# Fitting a nanobody to elongation factor 1-beta

Let's begin with the surface our nanobody covers: a patch of beta strands and adjoining loops on elongation factor 1-beta from Methanococcales, where hydrophobic side chains lie beside acidic ones.

Here is the target: MATVIAKIKAMPTSPEINKETLKESLKELVEKFGAKCRGVIDEPLAFGLYSVFIMVEMEEQEGGMDPIEEAMNALDDVESAEVVELSLV

And here is the starting nanobody: QWQLVESGGGLVQAGGSLRLSCTASGFTDRTLPIGWYRQTAGNEREWVAFISSRGVLFYADSVEGRFTISRDNAKNTVYLQMNSLKPEDTAVYYCAALARDPVDFPTTLYWGQGTPVTVSS

Co-folded model of the target and the binder:
């Protein structure tokens, strides 16, 4: 089975959401899906908001990153989450 | 094709009110994270108010309690009700939206052309 690495961009719903708390929530979420967090960073976006980029590693499987992406978008504190890069290792 | 159109700017006396409107058109995504920036001469644009796609509202400290942002999703229009205006609120007001470009996919910030507001003493 090939290893998949995805870069997922997430935005919070509010500038008041602590960036370190959001990073930890995303890390915990990906780990619940059996994936590894290979890194997480944040960058300024707009309106006082930041973006979080999380690098997710998992074994290739049916549906790919879709279940993780859907779960991230379902979080109350997440405005949106989207896969912006995808590669096989 | 993606377009933000502001209206409602003008000249007003201190203590008065204005309502700014911003209509988004061109995308099929009818619920955008959208808000307002303002810019005075010689300064960087500063954010003023924001409404998320989920309806969460945020204001800069300088306007909280005086300005109210709202949205009419049926019209793809966002309003900024500006009350108790002060001379320091004088600026060009820009509508700005976070929208996904279908070609590029990542969400990016899109700007209107701006509407000037002058508050006289």
């Amino acid at each position: 089975m090939a290893t998949v690495i995805a870069k997922i961009k997430a935005m919070p719903t509010s500038p008041e959401i602590n960036k370190e708390t959001l990073k930890e929530s995303l890390k915990e979420l990906v780990e619940k899906f059996g994936a590894k967090c290979r890194g997480v960073i944040d960058e300024p976006l707009a309106f006082g908001l930041y973006s979080v980029f999380i690098m997710v590693e998992m074994e290739e499987q049916e549906g790919g990153m879709d279940p993780i992406e859907e779960a991230m978008n379902a979080l109350d504190d997440v405005e949106s989450a989207e896969v912006v890069e995808l590669s096989l290792v | 094709q993606w377009q933000l159109v502001e209206s409602g700017g003008g000249l007003v006396q201190a203590g008065g009110s204005l309502r700014l409107s911003c209509t988004a058109s061109g995308f099929t995504d009818r619920t955008l994270p959208i808000g307002w920036y303002r810019q005075t001469a010689g300064n960087e644009r500063e954010w003023v108010a924001f409404i998320s796609s989920r309806g969460v509202l945020f204001y800069a400290d300088s306007v909280e309690g005086r300005f109210t942002i709202s949205r009419d999703n049926a019209k793809n229009t966002v309003y900024l009700q500006m009350n108790s205006l002060k001379p320091e609120d004088t600026a060009v007001y820009y509508c700005a939206a976070l929208a996904r470009d279908p070609v590029d996919f990542p969400t990016t910030l899109y700007w209107g052309q701006g509407t000037p507001v002058t508050v006289s003493s």

Numbering runs sequentially along each chain, without an antibody scheme. The nanobody's Tyr37, Trp47, Phe50 and Leu98 gather around target Phe47. Its CDR2 loop meets target Glu79 and the loop from Thr13 to Pro15, while CDR3 reaches target Lys9 and Glu82.

Every structure and binding change we discuss is a computational prediction, and none has been measured. We compare each variant with the current lead, and carry its substitutions forward only if it ranks better.

## 1. Pro33His and Arg54Gln

We start with Pro33His in CDR1 and Arg54Gln in CDR2, a pair predicted to be harmless. Histidine keeps proline's contact with target Glu79 and adds Met11. Glutamine rests against target Glu79, giving up arginine's hydrogen bonds to the backbone of Asn73, Leu75 and Val78. Gains and losses may cancel, and we keep the starting design.

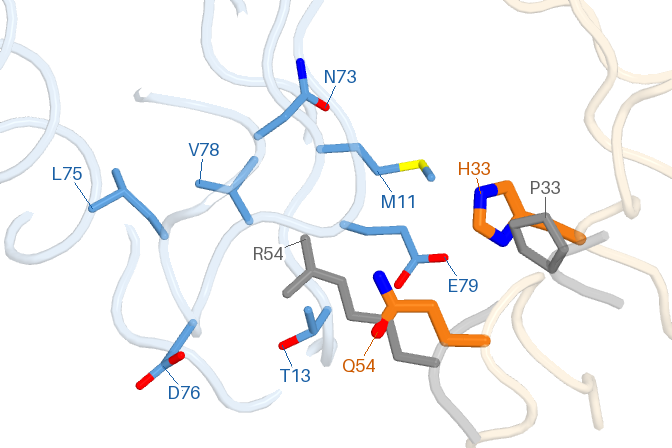
Pro33His and Arg54Gln near target Met11, Asn73 and Glu79, with old side chains gray, new ones orange and target residues blue. Throughout, dashed lines are the polar contacts of just the one model drawn; the description keeps to bonds found in a majority of the models.

## 2. Ser53Asp

Ser53Asp, in CDR2, ranks worse. Serine hydrogen-bonds to target Glu79 through both backbone and side chain. The aspartate cannot be placed reliably, but repulsion between neighboring carboxylates is a reasonable guess.

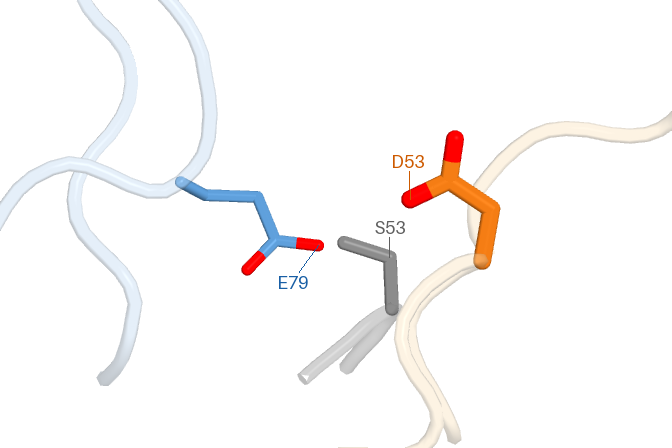
Ser53Asp beside target Glu79.

## 3. Gly35Arg and Phe50Val

Combine Gly35Arg in CDR1 with Phe50Val in CDR2, and the variant comes out far behind in the prediction. Gly35 only grazes target Phe47, while Phe50 lies against Phe47 and Leu49. The new arrangement is uncertain; crowding from arginine, loss of the aromatic ring, or both could be responsible.

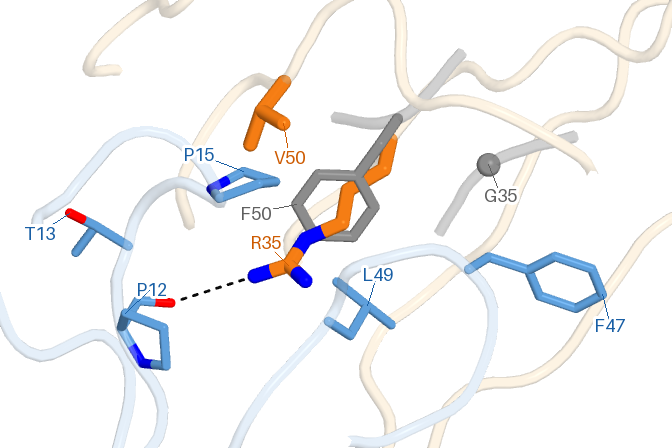
Gly35Arg and Phe50Val around target Phe47 and Leu49.

## 4. Gly35Tyr

What about Gly35Tyr alone? It is predicted to be harmful. Again we have no trustworthy structure, but glycine, lacking a side chain, may leave room that target Phe47 needs.

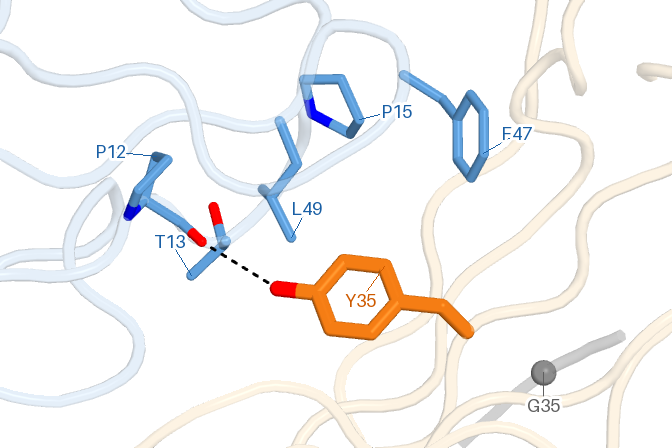
Gly35Tyr near target Pro15, Phe47 and Leu49.

## 5. Phe58Thr

Phe58Thr, in CDR2, ranks better and becomes the current lead. Phenylalanine touches target Ser14 and Pro15, whereas threonine keeps only Pro15. The contacts don't explain the gain, though this loop may accommodate a smaller neighbor more comfortably.

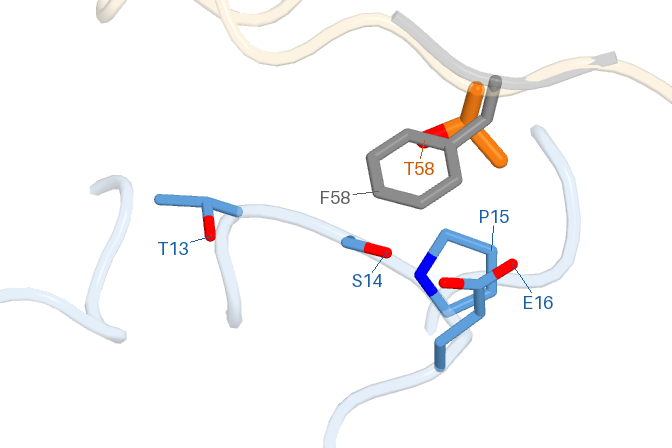
Phe58Thr alongside target Ser14 and Pro15.

## 6. Arg54Lys

With Arg54Lys we expect a stronger binder, so we carry it forward. In the current lead, arginine touches target Thr13 and hydrogen-bonds to the backbone of Asn73 and Val78. Lysine does the same and also reaches Leu75. Its compact ammonium group probably fits this cluster of carbonyl oxygens better than arginine's broad, flat tip.

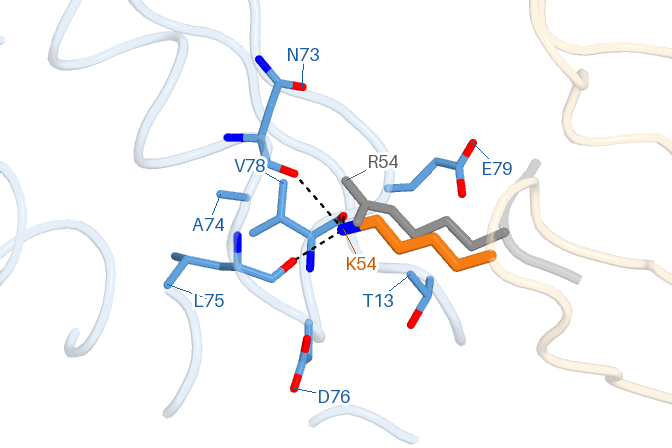
Arg54Lys among target Thr13, Asn73, Leu75 and Val78.

## 7. Phe50Thr and Val56Thr

Together, Phe50Thr and Val56Thr in CDR2 are predicted to be very damaging. Thr50 still meets target Phe47 but loses Leu49, and Thr56 only brushes target Thr13, where valine sits snugly. Both put a hydroxyl into a nonpolar contact, so poorer hydrophobic packing seems likely, though we cannot divide the blame.

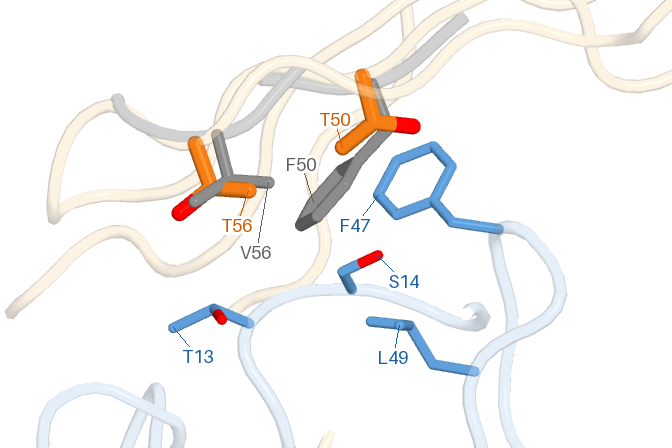
Phe50Thr and Val56Thr with target Thr13, Phe47 and Leu49.

## 8. Gly35Met

Next is Gly35Met, which ranks far worse. No dependable placement emerges for the methionine. Since even a flexible, hydrophobic side chain fares badly beside target Phe47, the likely problem is space.

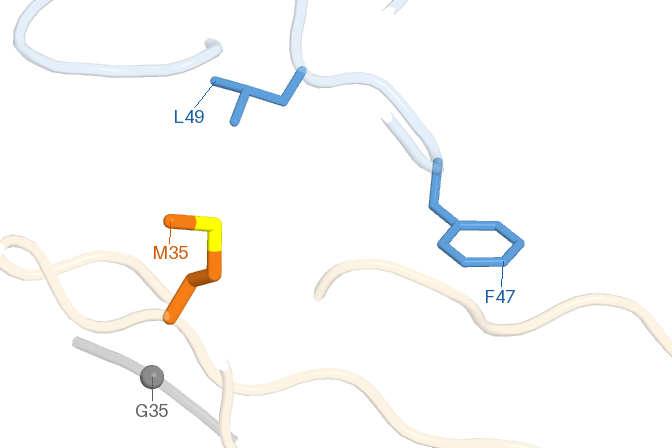
Gly35Met next to target Phe47 and Leu49.

## 9. Thr58Val

Thr58Val comes out level in the prediction, so threonine stays. Valine keeps the contact with target Pro15 and adds Ser14. These side chains have nearly the same shape, which suggests that threonine's hydroxyl contributes little here.

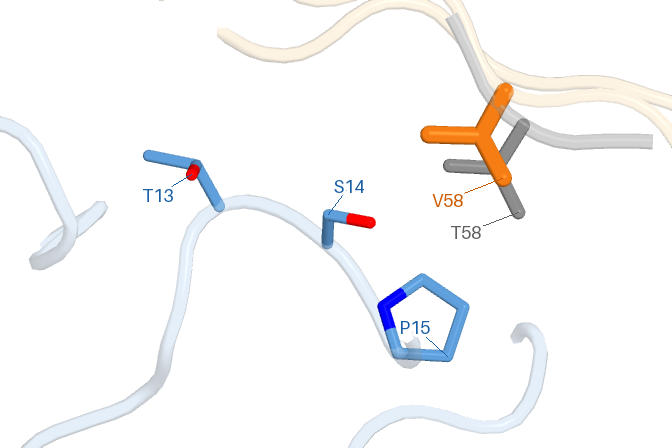
Thr58Val facing target Ser14 and Pro15.

## 10. Ser52Arg

Ser52Arg, in CDR2, is expected to give a much weaker binder. Serine simply touches target Thr13; arginine adds a hydrogen bond to its backbone and a contact with Glu79. However, the nanobody's Pro33 loses Glu79 and its Val56 loses Thr13. The long side chain may make its contacts by displacing its neighbors.

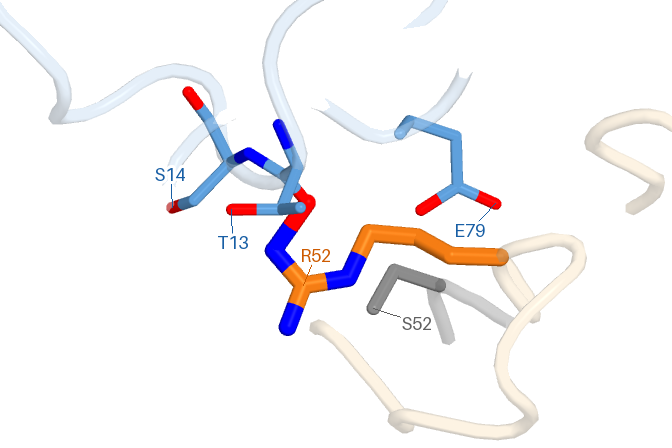
Ser52Arg near target Thr13 and Glu79.

## 11. Pro33Tyr and Pro106Glu

Now take Pro33Tyr in CDR1 and Pro106Glu in CDR3. The pair is predicted to be advantageous, and both join the current lead. Where Pro33 meets only target Glu79, tyrosine also spans Met11, Phe47 and Leu49 and hydrogen-bonds to the backbone of Pro12. A ring with a polar tip suits such a mixed surface. Glu106 gives up proline's contact with target Val84 and finds no lasting partner. Tyrosine is the tempting explanation, but this variant doesn't isolate it.

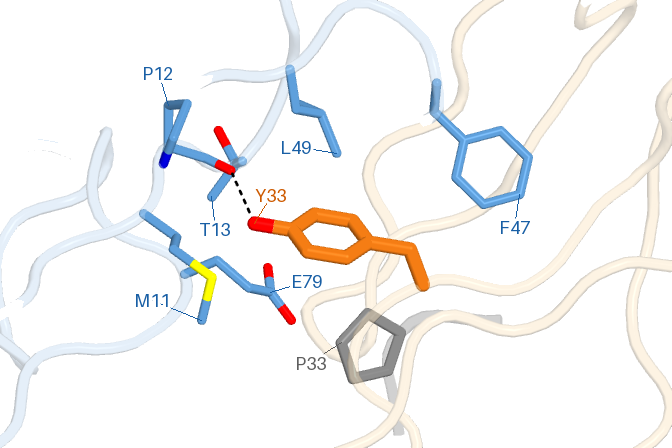
Pro33Tyr amid target Met11, Pro12, Phe47, Leu49 and Glu79.

## 12. Gly35Tyr and Ser53Tyr

The variant carrying Gly35Tyr and Ser53Tyr ranks far worse. Tyr35 presses against target Phe47 and Leu49, but the nanobody's Tyr33 loses Phe47, and its Tyr37 loses a hydrogen bond to that residue's backbone. Tyr53 keeps the backbone hydrogen bond to target Glu79 while forfeiting the one from serine's side chain. Either disruption could matter.

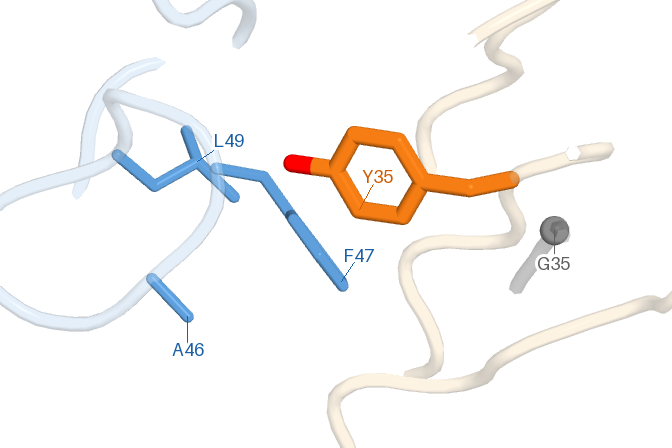
Gly35Tyr beside target Ala46, Phe47 and Leu49.

## 13. Arg100Ile

Arg100Ile, in CDR3, comes out ahead in the prediction, and we keep it. Arginine forms a salt bridge with target Glu82 and a hydrogen bond with Ser80, but also sits near the positive Lys9. Isoleucine scarcely reaches the target, and the nanobody's Arg30 takes over the salt bridge. Plausibly, this relieves a repulsion while leaving Glu82 paired.

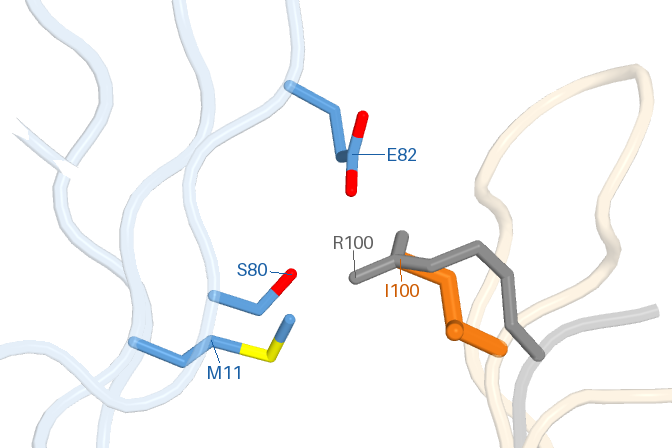
Arg100Ile near target Met11, Ser80 and Glu82.

## 14. Leu32Phe

In CDR1, Leu32Phe is predicted to be very harmful. Both side chains lie against target Met11, Glu79 and Ser80, while Met11 trades the nanobody's Thr107 for Tyr33. That hardly explains so large a drop; perhaps the rigid ring fits poorly.

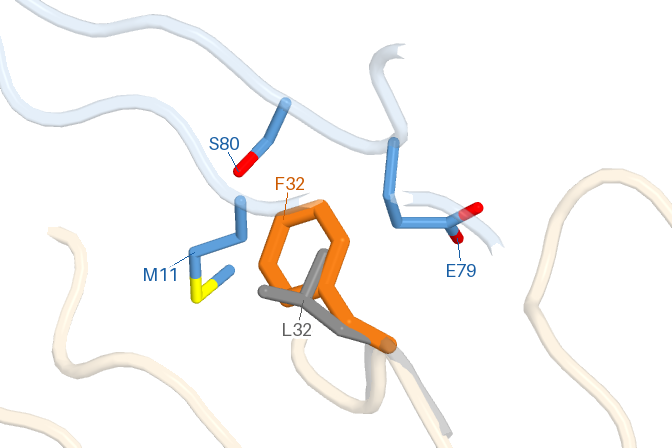
Leu32Phe against target Met11, Glu79 and Ser80.

## 15. Ala96Phe

From Ala96Phe, in CDR3, we expect a weaker binder. Alanine only skims target Phe47, and phenylalanine makes fuller contact. Yet the nanobody's Tyr33 and Leu98 lose touch with Phe47, and Tyr37 loses its hydrogen bond there. Added bulk seems to disturb the pocket.

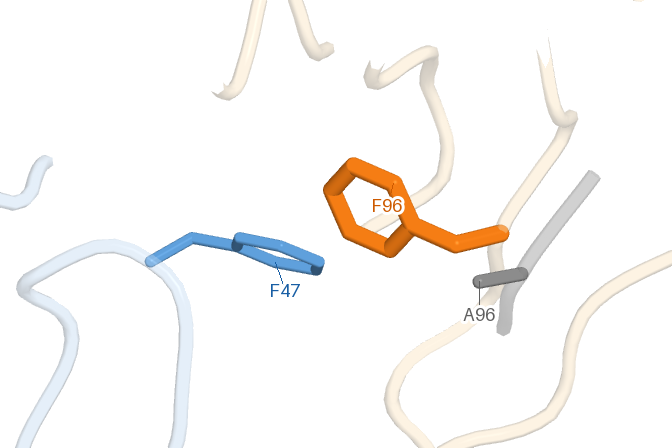
Ala96Phe next to target Phe47.

## 16. Thr31Ile and Thr58Asn

Thr31Ile in CDR1 and Thr58Asn in CDR2 are jointly predicted to be helpful, and both go forward. Position 31 has no consistent target contact before or after. Asn58 retains target Pro15 and adds hydrogen bonds to Ser14 and the backbone of Thr13. An amide suits this polar loop, although an indirect contribution from isoleucine remains possible.

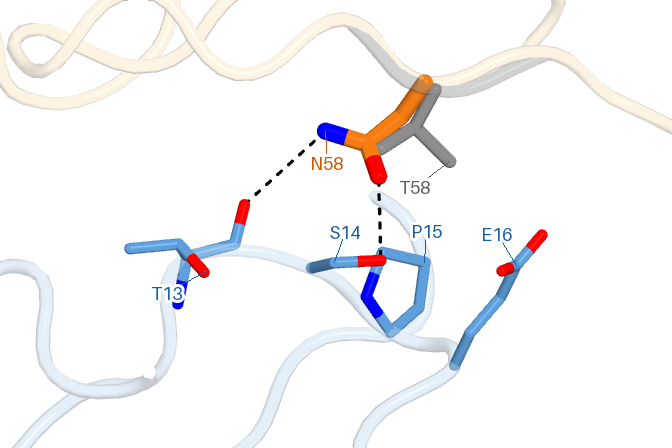
Thr58Asn along target Thr13, Ser14 and Pro15.

## 17. Val56Gln

Val56Gln is predicted to be tolerated, with no real gain, so valine stays. Either side chain rests on target Thr13, suggesting that glutamine's methylene groups can stand in for valine.

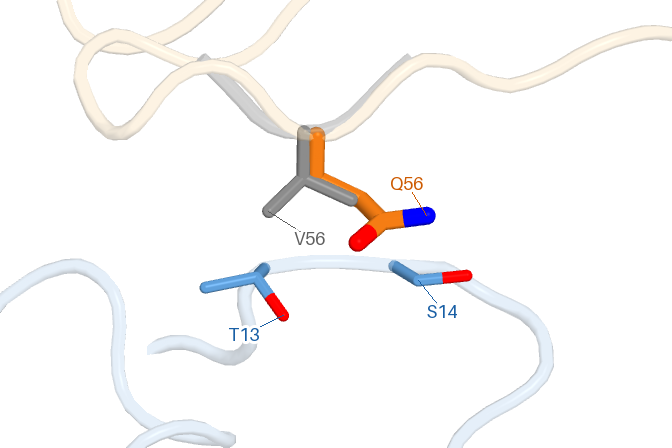
Val56Gln by target Thr13 and Ser14.

## 18. Arg30Lys and Tyr33Asn

With Arg30Lys and Tyr33Asn in CDR1, the variant falls behind in the prediction. Lysine keeps the charge but not the salt bridge to target Glu82. Asparagine touches only target Phe47, losing tyrosine's broad coverage and its hydrogen bond to Pro12. Shorter reach may cost something at either position.

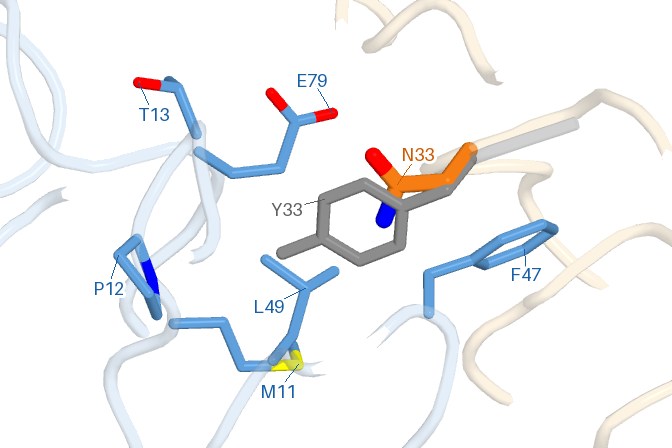
Tyr33Asn with target Met11, Pro12, Phe47 and Glu79.

## 19. Arg30Glu and Leu98Arg

Pairing Arg30Glu in CDR1 with Leu98Arg in CDR3 ranks worse. The charge reversal removes the salt bridge to target Glu82. Arg98 touches target Leu45 and Ala46 and hydrogen-bonds to the Leu45 backbone, but gives up leucine's contact with Phe47. The new bond apparently cannot repay those losses.

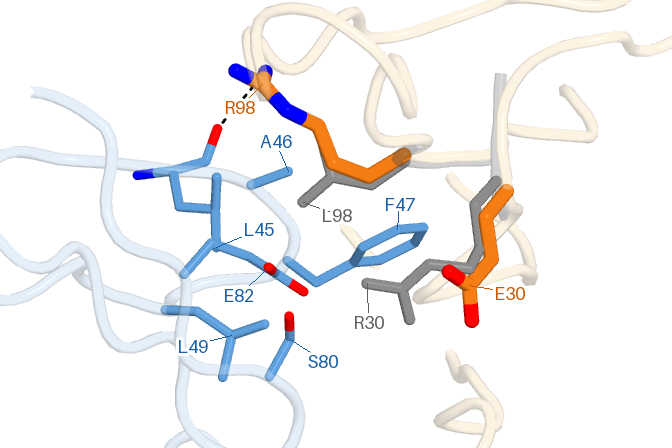
Arg30Glu and Leu98Arg near target Leu45, Phe47 and Glu82.

## What this target wants

The best design overall is variant 16, which ranks far better than the start. It carries Thr31Ile, Pro33Tyr, Arg54Lys, Phe58Asn, Arg100Ile and Pro106Glu.

Here is its sequence: QWQLVESGGGLVQAGGSLRLSCTASGFTDRILYIGWYRQTAGNEREWVAFISSKGVLNYADSVEGRFTISRDNAKNTVYLQMNSLKPEDTAVYYCAALAIDPVDFETTLYWGQGTPVTVSS

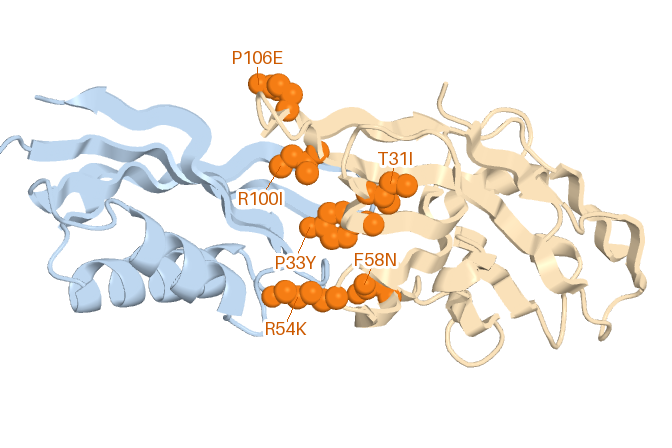
The final complex, with the target pale blue, the nanobody pale orange and side chains that differ from the start as orange spheres.

The predictions favor an aromatic, hydrophobic pocket for target Phe47, built from the nanobody's Tyr33, Tyr37, Trp47, Phe50 and Leu98, with Gly35 and Ala96 left small. Around it they favor well-fitted polar groups: serines at 52 and 53 for target Glu79, Lys54 for the target's backbone carbonyls, and Arg30 for target Glu82. At binder position 58 they prefer a compact side chain, with asparagine offering hydrogen bonds, and at 32 they prefer leucine to phenylalanine.

They argue against filling the pocket or stripping its lining, against bulk at binder position 52, and against like charges beside target Glu79 or Lys9. So when a substitution adds a contact, ask what its neighbors give up.